The target is 7,8-dihydroneopterin aldolase from Chlamydomonas euryale.

Target sequence: MGWPKYLQALHAPCSVRSVASSTSAAEAGLPTDKIHLLGARFYGYHGALPEENVLGQPFEVDTTVTCDLRMAGQTDHLDATVNYAKVHNIVKDIVTGPPRQLIESVAEAICARVLEEHKMVHSVRVYVRKLNIPAVPAVVQSVGVEMERSRTR

Starting nanobody, numbered sequentially along the chain: EVQLVESGGGLVQPGGSLRLSCAASGFTVSTSNMAWFRQAPGKEREGVSGIDRKEDSTYYADSVKGRFTISSDNAKNTVYLQMNSLRPEDTAVYYCARYEWTPPSPPGRGIRFYWGKGTLVTVSS

Here is the predicted structure of the unmutated complex.
Amino acid sequence: MGWPKYLQALHAPCSVRSVASSTSAAEAGLPTDKIHLLGARFYGYHGALPEENVLGQPFEVDTTVTCDLRMAGQTDHLDATVNYAKVHNIVKDIVTGPPRQLIESVAEAICARVLEEHKMVHSVRVYVRKLNIPAVPAVVQSVGVEMERSRTR
Amino acid sequence: EVQLVESGGGLVQPGGSLRLSCAASGFTVSTSNMAWFRQAPGKEREGVSGIDRKEDSTYYADSVKGRFTISSDNAKNTVYLQMNSLRPEDTAVYYCARYEWTPPSPPGRGIRFYWGKGTLVTVSS
Repeated sequence: MGWPKYLQALHAPCSVRSVASSTSAAEAGLPTDKIHLLGARFYGYHGALPEENVLGQPFEVDTTVTCDLRMAGQTDHLDATVNYAKVHNIVKDIVTGPPRQLIESVAEAICARVLEEHKMVHSVRVYVRKLNIPAVPAVVQSVGVEMERSRTR
Repeated sequence: EVQLVESGGGLVQPGGSLRLSCAASGFTVSTSNMAWFRQAPGKEREGVSGIDRKEDSTYYADSVKGRFTISSDNAKNTVYLQMNSLRPEDTAVYYCARYEWTPPSPPGRGIRFYWGKGTLVTVSS
């Protein structure tokens, strides 16, 4: 009756995420507006396995930046917003760049460069996935990491 | 001088088979890491199959597993790619490669490739 156990783990509740009594960004006066670049797909060579580093595979990246878009919305000035084409190019450069062993390192590098190159960005969330194939003992649609980094200065 | 010369490409109908050959000179295939890549028009070059001599193992891209087989004939210093059950999406220029892991200290792993000239495979009815 216990088949499949990994599906049971996939249904584990995340309703409690154990959000420590943290203050919401809006209550702290931090920006809450977002720009989403979803589904960016590039061929890369990242991975811990030698065959991944040799043969490569497609990676898919979602990037969400949090910033204050009020001035851009009110003025219609391009320089008042985050240039998402430049953010897209950061993702491309890193995913198609020198191989890293961990997709955590890929995600970290994207976050770091977005924050460094776009001072208007308060925080960036990155979700990097390998578009995986079913493994013999189990079916997995993808393996991925999601990270969020915020400006500390 | 490392040289890699591919041959065996051509036009084939869907469901057909082809065997590509890669004649190597300037190094020994039996002790070298070897791989096949392909590049379709307008697309990035992608890995198809490889041989890793350290692990004495072969690798395949998921899109070709069960259909393609990499092998070598050490006496002829030649690597092969047997391609069965070919599909239109297998149409590409196929490249043979020798690869080496570059030393020494990461962070990223370095790989040096030596590329062949390529041979065209067209799968079309």

Nothing here has been assayed: all structures and effects on binding are a model's predictions.

## Mutant 1: W101F/R109P

What happens to affinity for the target when W101F/R109P is introduced into the binder's CDR3?

Result: Predicted affinity falls sharply. In the starting template, W101 rests against target P50, N53 and V54, while R109 hydrogen-bonds to target N53 and the backbone of A48. The mutant cannot be placed reliably. A smaller ring and the loss of arginine's hydrogen bonds may both contribute.

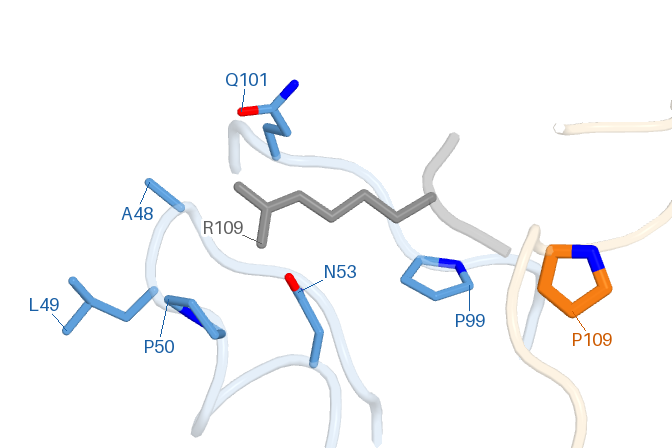
R109P overlaid on the template's pose near target A48, N53 and P99, with the old side chain gray, the new one orange and target residues blue. In every panel, a dashed line is a polar contact in that particular model; the text follows the consensus of the predictions, so the two can differ.

## Mutant 2: D52F/Y59H

Judge the CDR2 mutant D52F/Y59H: does binding to the target drop?

Result: No, predicted binding climbs steeply. Binder D52 has no steady partner, whereas F52 lies against target P50, E51, V54 and L55. H59 keeps the tyrosine's contact with target E51. Elsewhere, binder E44 gains target F42, and binder F113 gains target V54. Replacing a carboxylate with an aromatic ring plausibly suits a greasy patch bordered by a glutamate, though neither substitution is tested alone. This mutant becomes the template.

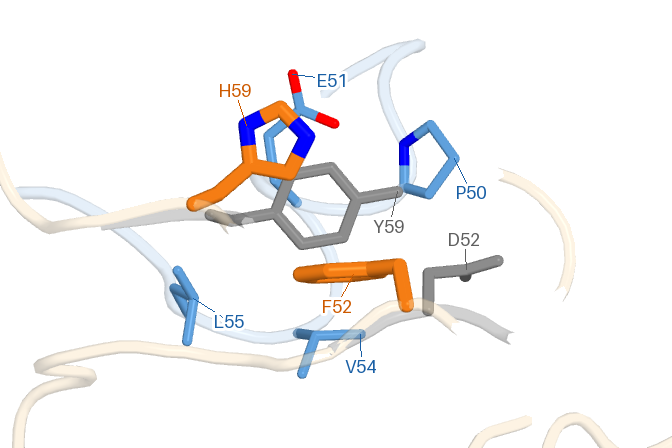
D52F/Y59H beside target P50, E51, V54 and L55.

## Mutant 3: E55M/H59F

Is there any binding benefit from E55M/H59F in CDR2?

Result: None; it is a predicted liability. Binder position 55 gives up a glancing contact with target P50. F59 extends beyond target E51 to P50, V54 and L55, but framework E44 loses target F42 and Y43, including a hydrogen bond. The local gain may be outweighed by these losses, and the template is kept.

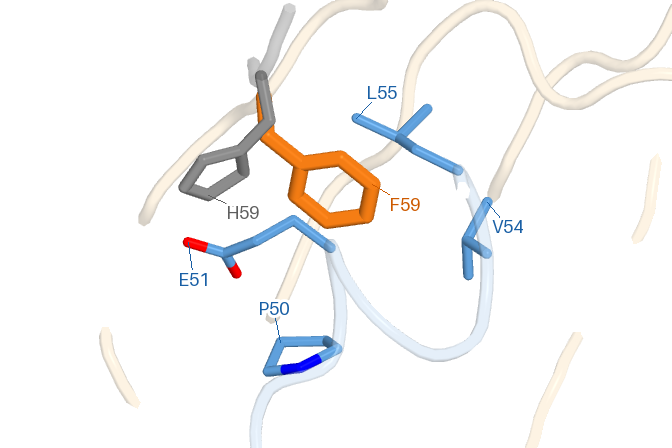
H59F with target P50, E51, V54 and L55.

## Mutant 4: Y99N/G108N

Is Y99N/G108N in CDR3 likely to make the binder stickier toward the target?

Result: No, it is predicted to be far less sticky. In the template, Y99 meets target V54, and G108 grazes target P99 and R100. No dependable complex emerges for the mutant. A small polar asparagine is probably a poor partner for valine, and the loop may also need glycine's flexibility.

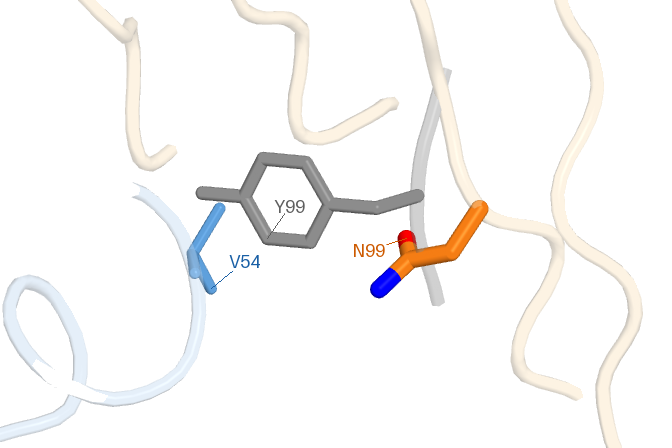
Y99N superimposed on the template's pose beside target V54.

## Mutant 5: F52I/H59Y

What happens to affinity when CDR2 receives F52I/H59Y?

Result: Computed affinity falls a long way, and the binder's placement becomes uncertain. H59Y merely restores the starting residue beside target E51, so suspicion rests on F52I, without proof. Isoleucine is hydrophobic, but its short, branched shape may not span target P50, E51, V54 and L55 as the flat ring does.

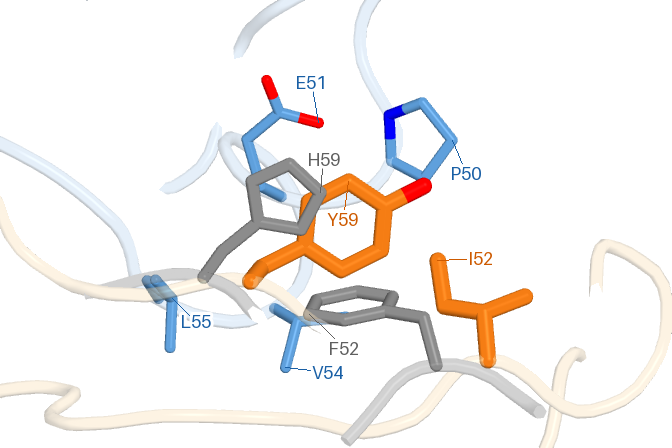
F52I/H59Y near target P50, E51, V54 and L55.

## Mutant 6: G50D/G108K

Judge G50D/G108K: does binding drop?

Result: Yes, modelled binding drops heavily. Both template glycines lie at the edge of contact, G50 in CDR2 with target L55, and G108 in CDR3 with target P99 and R100. The mutant has no trustworthy bound structure, but an acid beside leucine and a lysine near arginine could both be unfavorable.

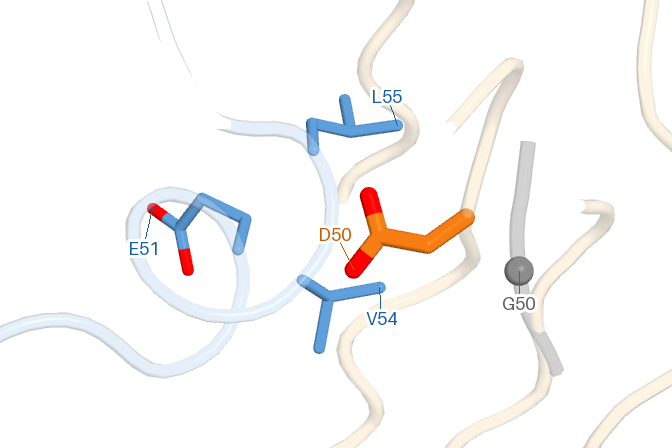
G50D with target E51, V54 and L55.

## Mutant 7: G50I/P107D

Does G50I/P107D bring any binding benefit?

Result: None; it is a large predicted liability, with no convincing bound arrangement. Isoleucine at CDR2 position 50 matches target L55 chemically, but there may be too little room for it. In CDR3, P107 leans on target R100. Aspartate offers that arginine an opposite charge, yet sacrifices a ring that may shape the loop.

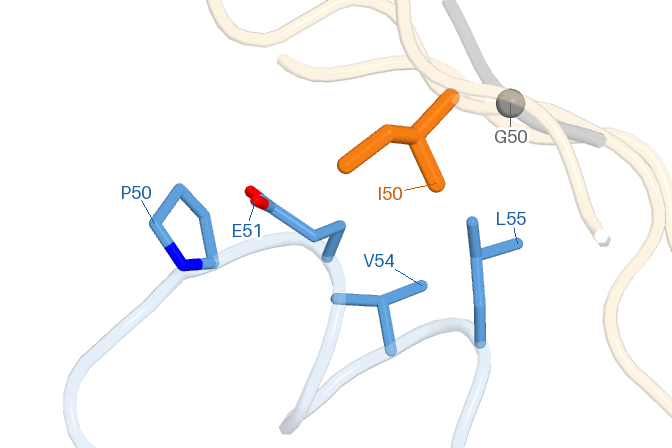
G50I alongside target P50, E51, V54 and L55.

## Mutant 8: H59Y/R109P

Is H59Y/R109P likely to make the binder stickier?

Result: No, it is expected to be much less sticky. Template H59 touches target E51, while R109 hydrogen-bonds to target N53, contacts Q101 and pairs backbone to backbone with target P99. The mutant's contacts cannot be read with confidence. Proline lacks both arginine's polar tip and a backbone NH, making it the likelier cause.

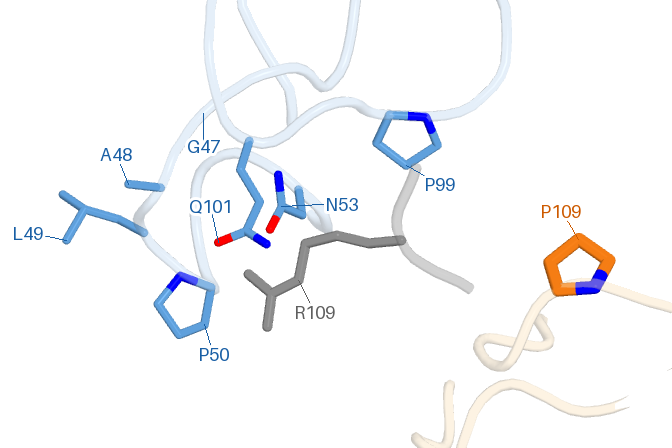
R109P laid over the template's pose, with target residues including N53, P99 and Q101.

## Mutant 9: G50S/F113Y

How does affinity respond to G50S/F113Y?

Result: Predicted affinity falls. S50 in CDR2 makes firmer contact with target L55, and framework F37 reaches target V54. However, Y113 in CDR3 only skims target N53 and V54, where phenylalanine sits steadily on the valine, and binder F52 loses target E51 and V54. Either added hydroxyl could disturb the fit around this largely nonpolar patch.

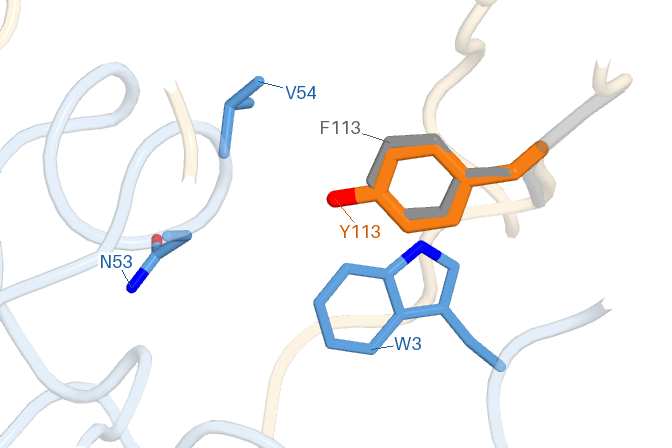
F113Y near target W3, N53 and V54, with the template overlaid on the mutant's pose.

## Mutant 10: Y99L/G108A

Judge the CDR3 mutant Y99L/G108A: does binding drop?

Result: Yes, computed binding drops steeply, leaving no reliable picture of the complex. Leucine may not reproduce the contact of binder Y99's ring with target V54. Alternatively, even alanine's methyl may strain the loop where G108 brushes target P99 and R100. As in mutant 4, the two positions change together and cannot be separated.

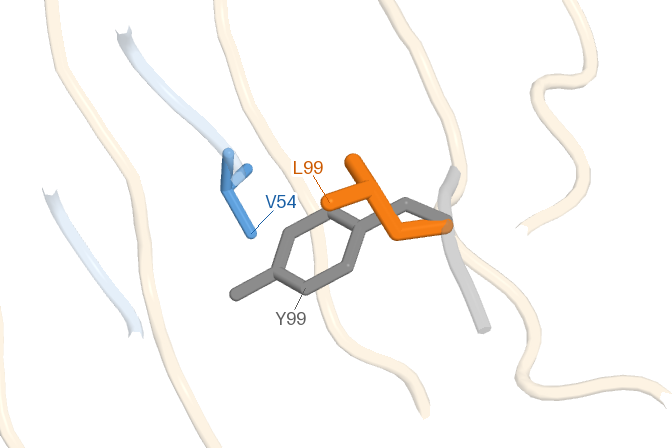
Y99L placed on the template's pose next to target V54.

## Mutant 11: G50Y/R109A

Is any binding benefit expected from G50Y/R109A?

Result: None; the predicted penalty is large, and the bound position is unresolved. Alanine removes the CDR3 side chain that hydrogen-bonds to target N53 and reaches Q101. Tyrosine adds considerable bulk to CDR2 near target L55. Either could account for the loss.

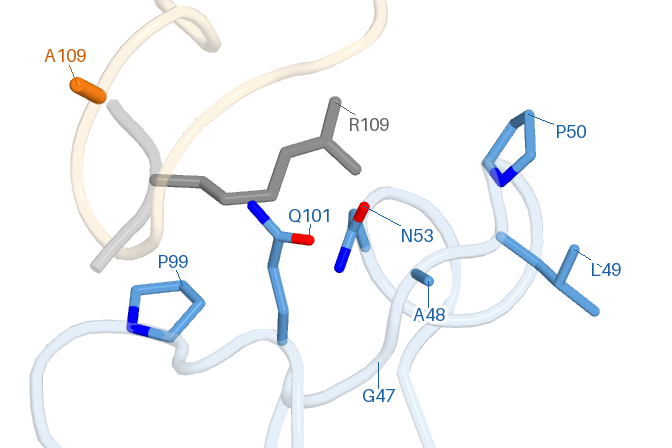
R109A among target residues including N53, P99 and Q101.

## Mutant 12: A35G/F52W

Is A35G/F52W likely to give a stickier binder?

Result: No, the modelled binder is far less sticky. CDR1 position 35 loses its faint contact with target L55, and W52 in CDR2 retains only target V54 from phenylalanine's patch. The binder shifts: its Y99 gains a hydrogen bond to the target V54 backbone and its I111 reaches target P99, but its E44 leaves target F42 and Y43. Tryptophan may be too large here, although A35G could share the blame.

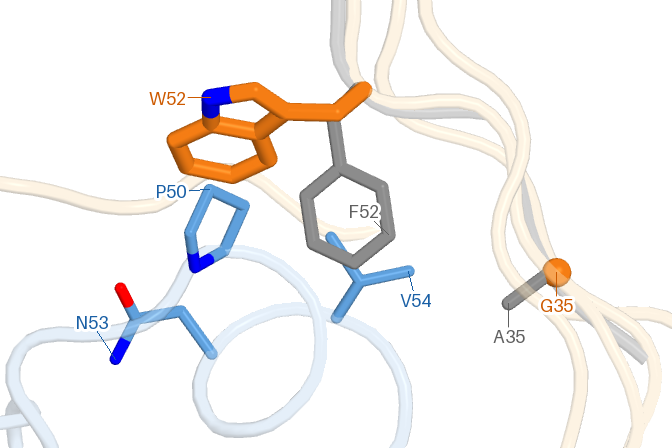
A35G/F52W near target P50, N53 and V54, with the template superimposed on the mutant's pose.

## Mutant 13: W101I/I111K

What happens to affinity when W101I/I111K enters CDR3?

Result: Predicted affinity falls greatly, and no credible complex is found. Template W101 and I111 both lie against target N53 and V54, with the tryptophan also covering target P50. Shrinking one side chain and charging the other probably disrupts this shared hydrophobic cover.

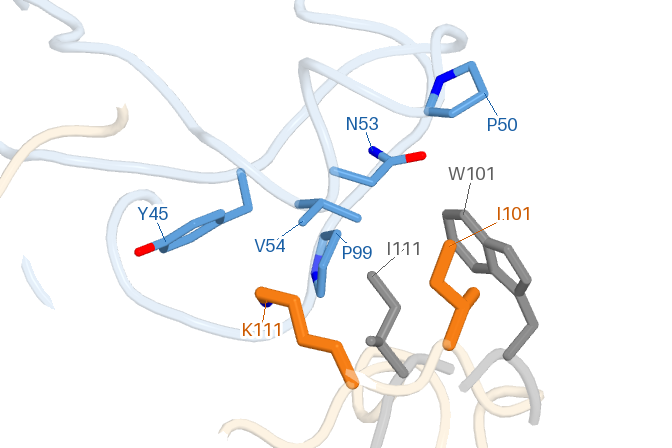
W101I/I111K with target Y45, P50, N53, V54 and P99.

## Mutant 14: Y99F/T102I

Judge Y99F/T102I in CDR3: does binding drop?

Result: No, predicted binding climbs. Binder F99 meets target V54 just as tyrosine does, so the hydroxyl appears dispensable. Position 102 has no steady target partner before or after. Framework F37 gains target V54, while binder E44 loses target F42. These modest changes do not clearly explain the gain, and neither substitution can take sole credit. Both are carried into the new template.

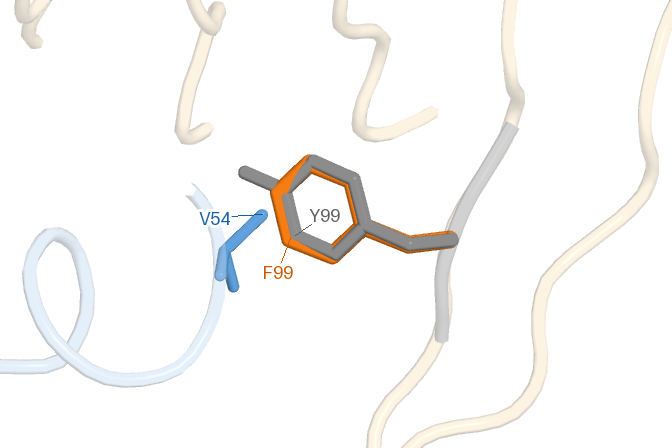
Y99F beside target V54.

## Mutant 15: E55Y/W101L

Is there any binding benefit from E55Y/W101L?

Result: None; it is a computed liability. L101 in CDR3 keeps target P50 but loses N53 and V54, and binder P107 parts from target R100. Y55 in CDR2 finds no steady partner, where glutamate grazes target P50. Leucine seems too small to replace tryptophan's broad face, and the template stands.

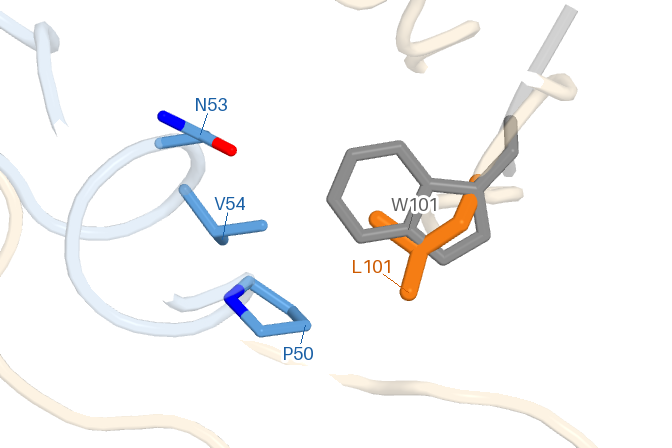
W101L with target P50, N53 and V54.

## Mutant 16: P107I/R109G

Is P107I/R109G in CDR3 likely to make the binder stickier?

Result: No, it is predicted to be much less sticky. Neither new residue holds a steady target contact. Gone are P107's contact with target R100 and R109's hydrogen bonds to target N53 and P99. Framework E44 and R45 also lose target Y43 and Y45, respectively, suggesting that this loop helps seat the whole binder.

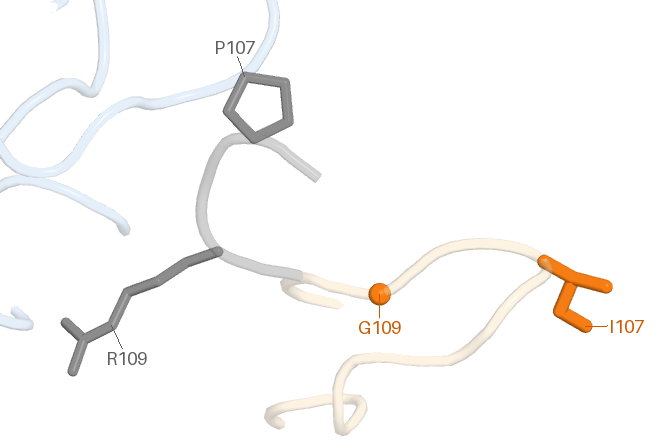
P107I/R109G with the template laid onto the mutant's pose and no target residue near enough to draw.

## Mutant 17: F52Q/G108R

What happens to affinity with F52Q/G108R?

Result: Modelled affinity falls sharply, and the binder cannot be positioned with confidence. Glutamine replaces the CDR2 ring that covers target P50, E51 and V54 with a flexible polar chain. Arginine adds bulk and positive charge to CDR3 near target P99 and R100. Both are plausible costs.

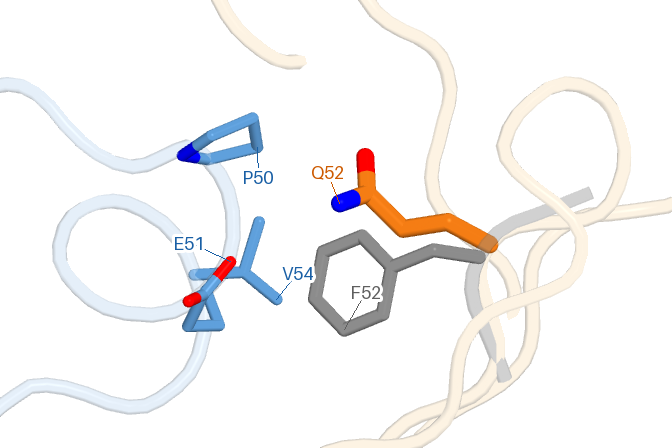
F52Q overlaid on the template's pose near target P50, E51 and V54.

## The resulting design

The best design is mutant 14, carrying D52F/Y59H/Y99F/T102I. Its predicted binding is far better than the starting nanobody's, though confidence in the modelled interface is only moderate.

Final sequence: EVQLVESGGGLVQPGGSLRLSCAASGFTVSTSNMAWFRQAPGKEREGVSGIFRKEDSTHYADSVKGRFTISSDNAKNTVYLQMNSLRPEDTAVYYCARFEWIPPSPPGRGIRFYWGKGTLVTVSS

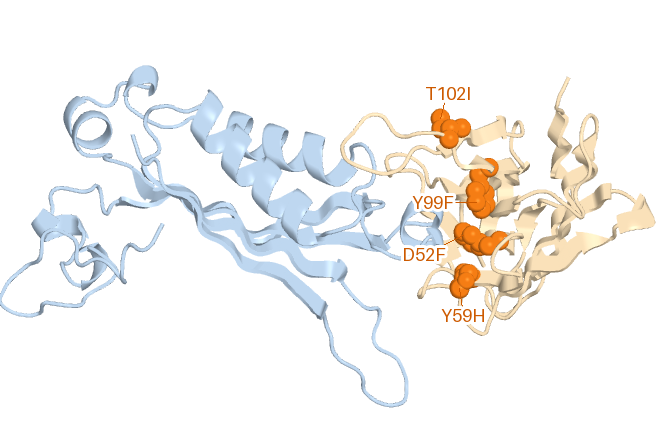
The whole final complex, with the target pale blue, the binder pale orange and the side chains of D52F/Y59H/Y99F/T102I as orange spheres.

## What the predictions favor

The predictions favor aromatic cover for the target's helical patch at P50 to L55. Binder F37, F52, F99, W101 and F113 converge on target V54, while binder H59 meets target E51 and binder I111 meets target N53. Shape seems to matter alongside hydrophobicity: the best combination has phenylalanine at 52, 99 and 113, tryptophan at 101 and histidine at 59.

Hydrogen bonds flank this core. Binder R109 engages target N53 and P99, with binder P107 against target R100. The framework stretch E44 to G47 holds target Y43, Y45 and L55, largely through backbone atoms.

Avoid replacing binder R109, shrinking W101, exchanging the rings at 52 and 99 for aliphatic or small polar side chains, enlarging F52, or putting a charge at 111. Keep binder G50 and G108, since every mutant that adds a side chain there is predicted to bind less well. Because all substitutions come in pairs, these preferences for individual positions remain inferences.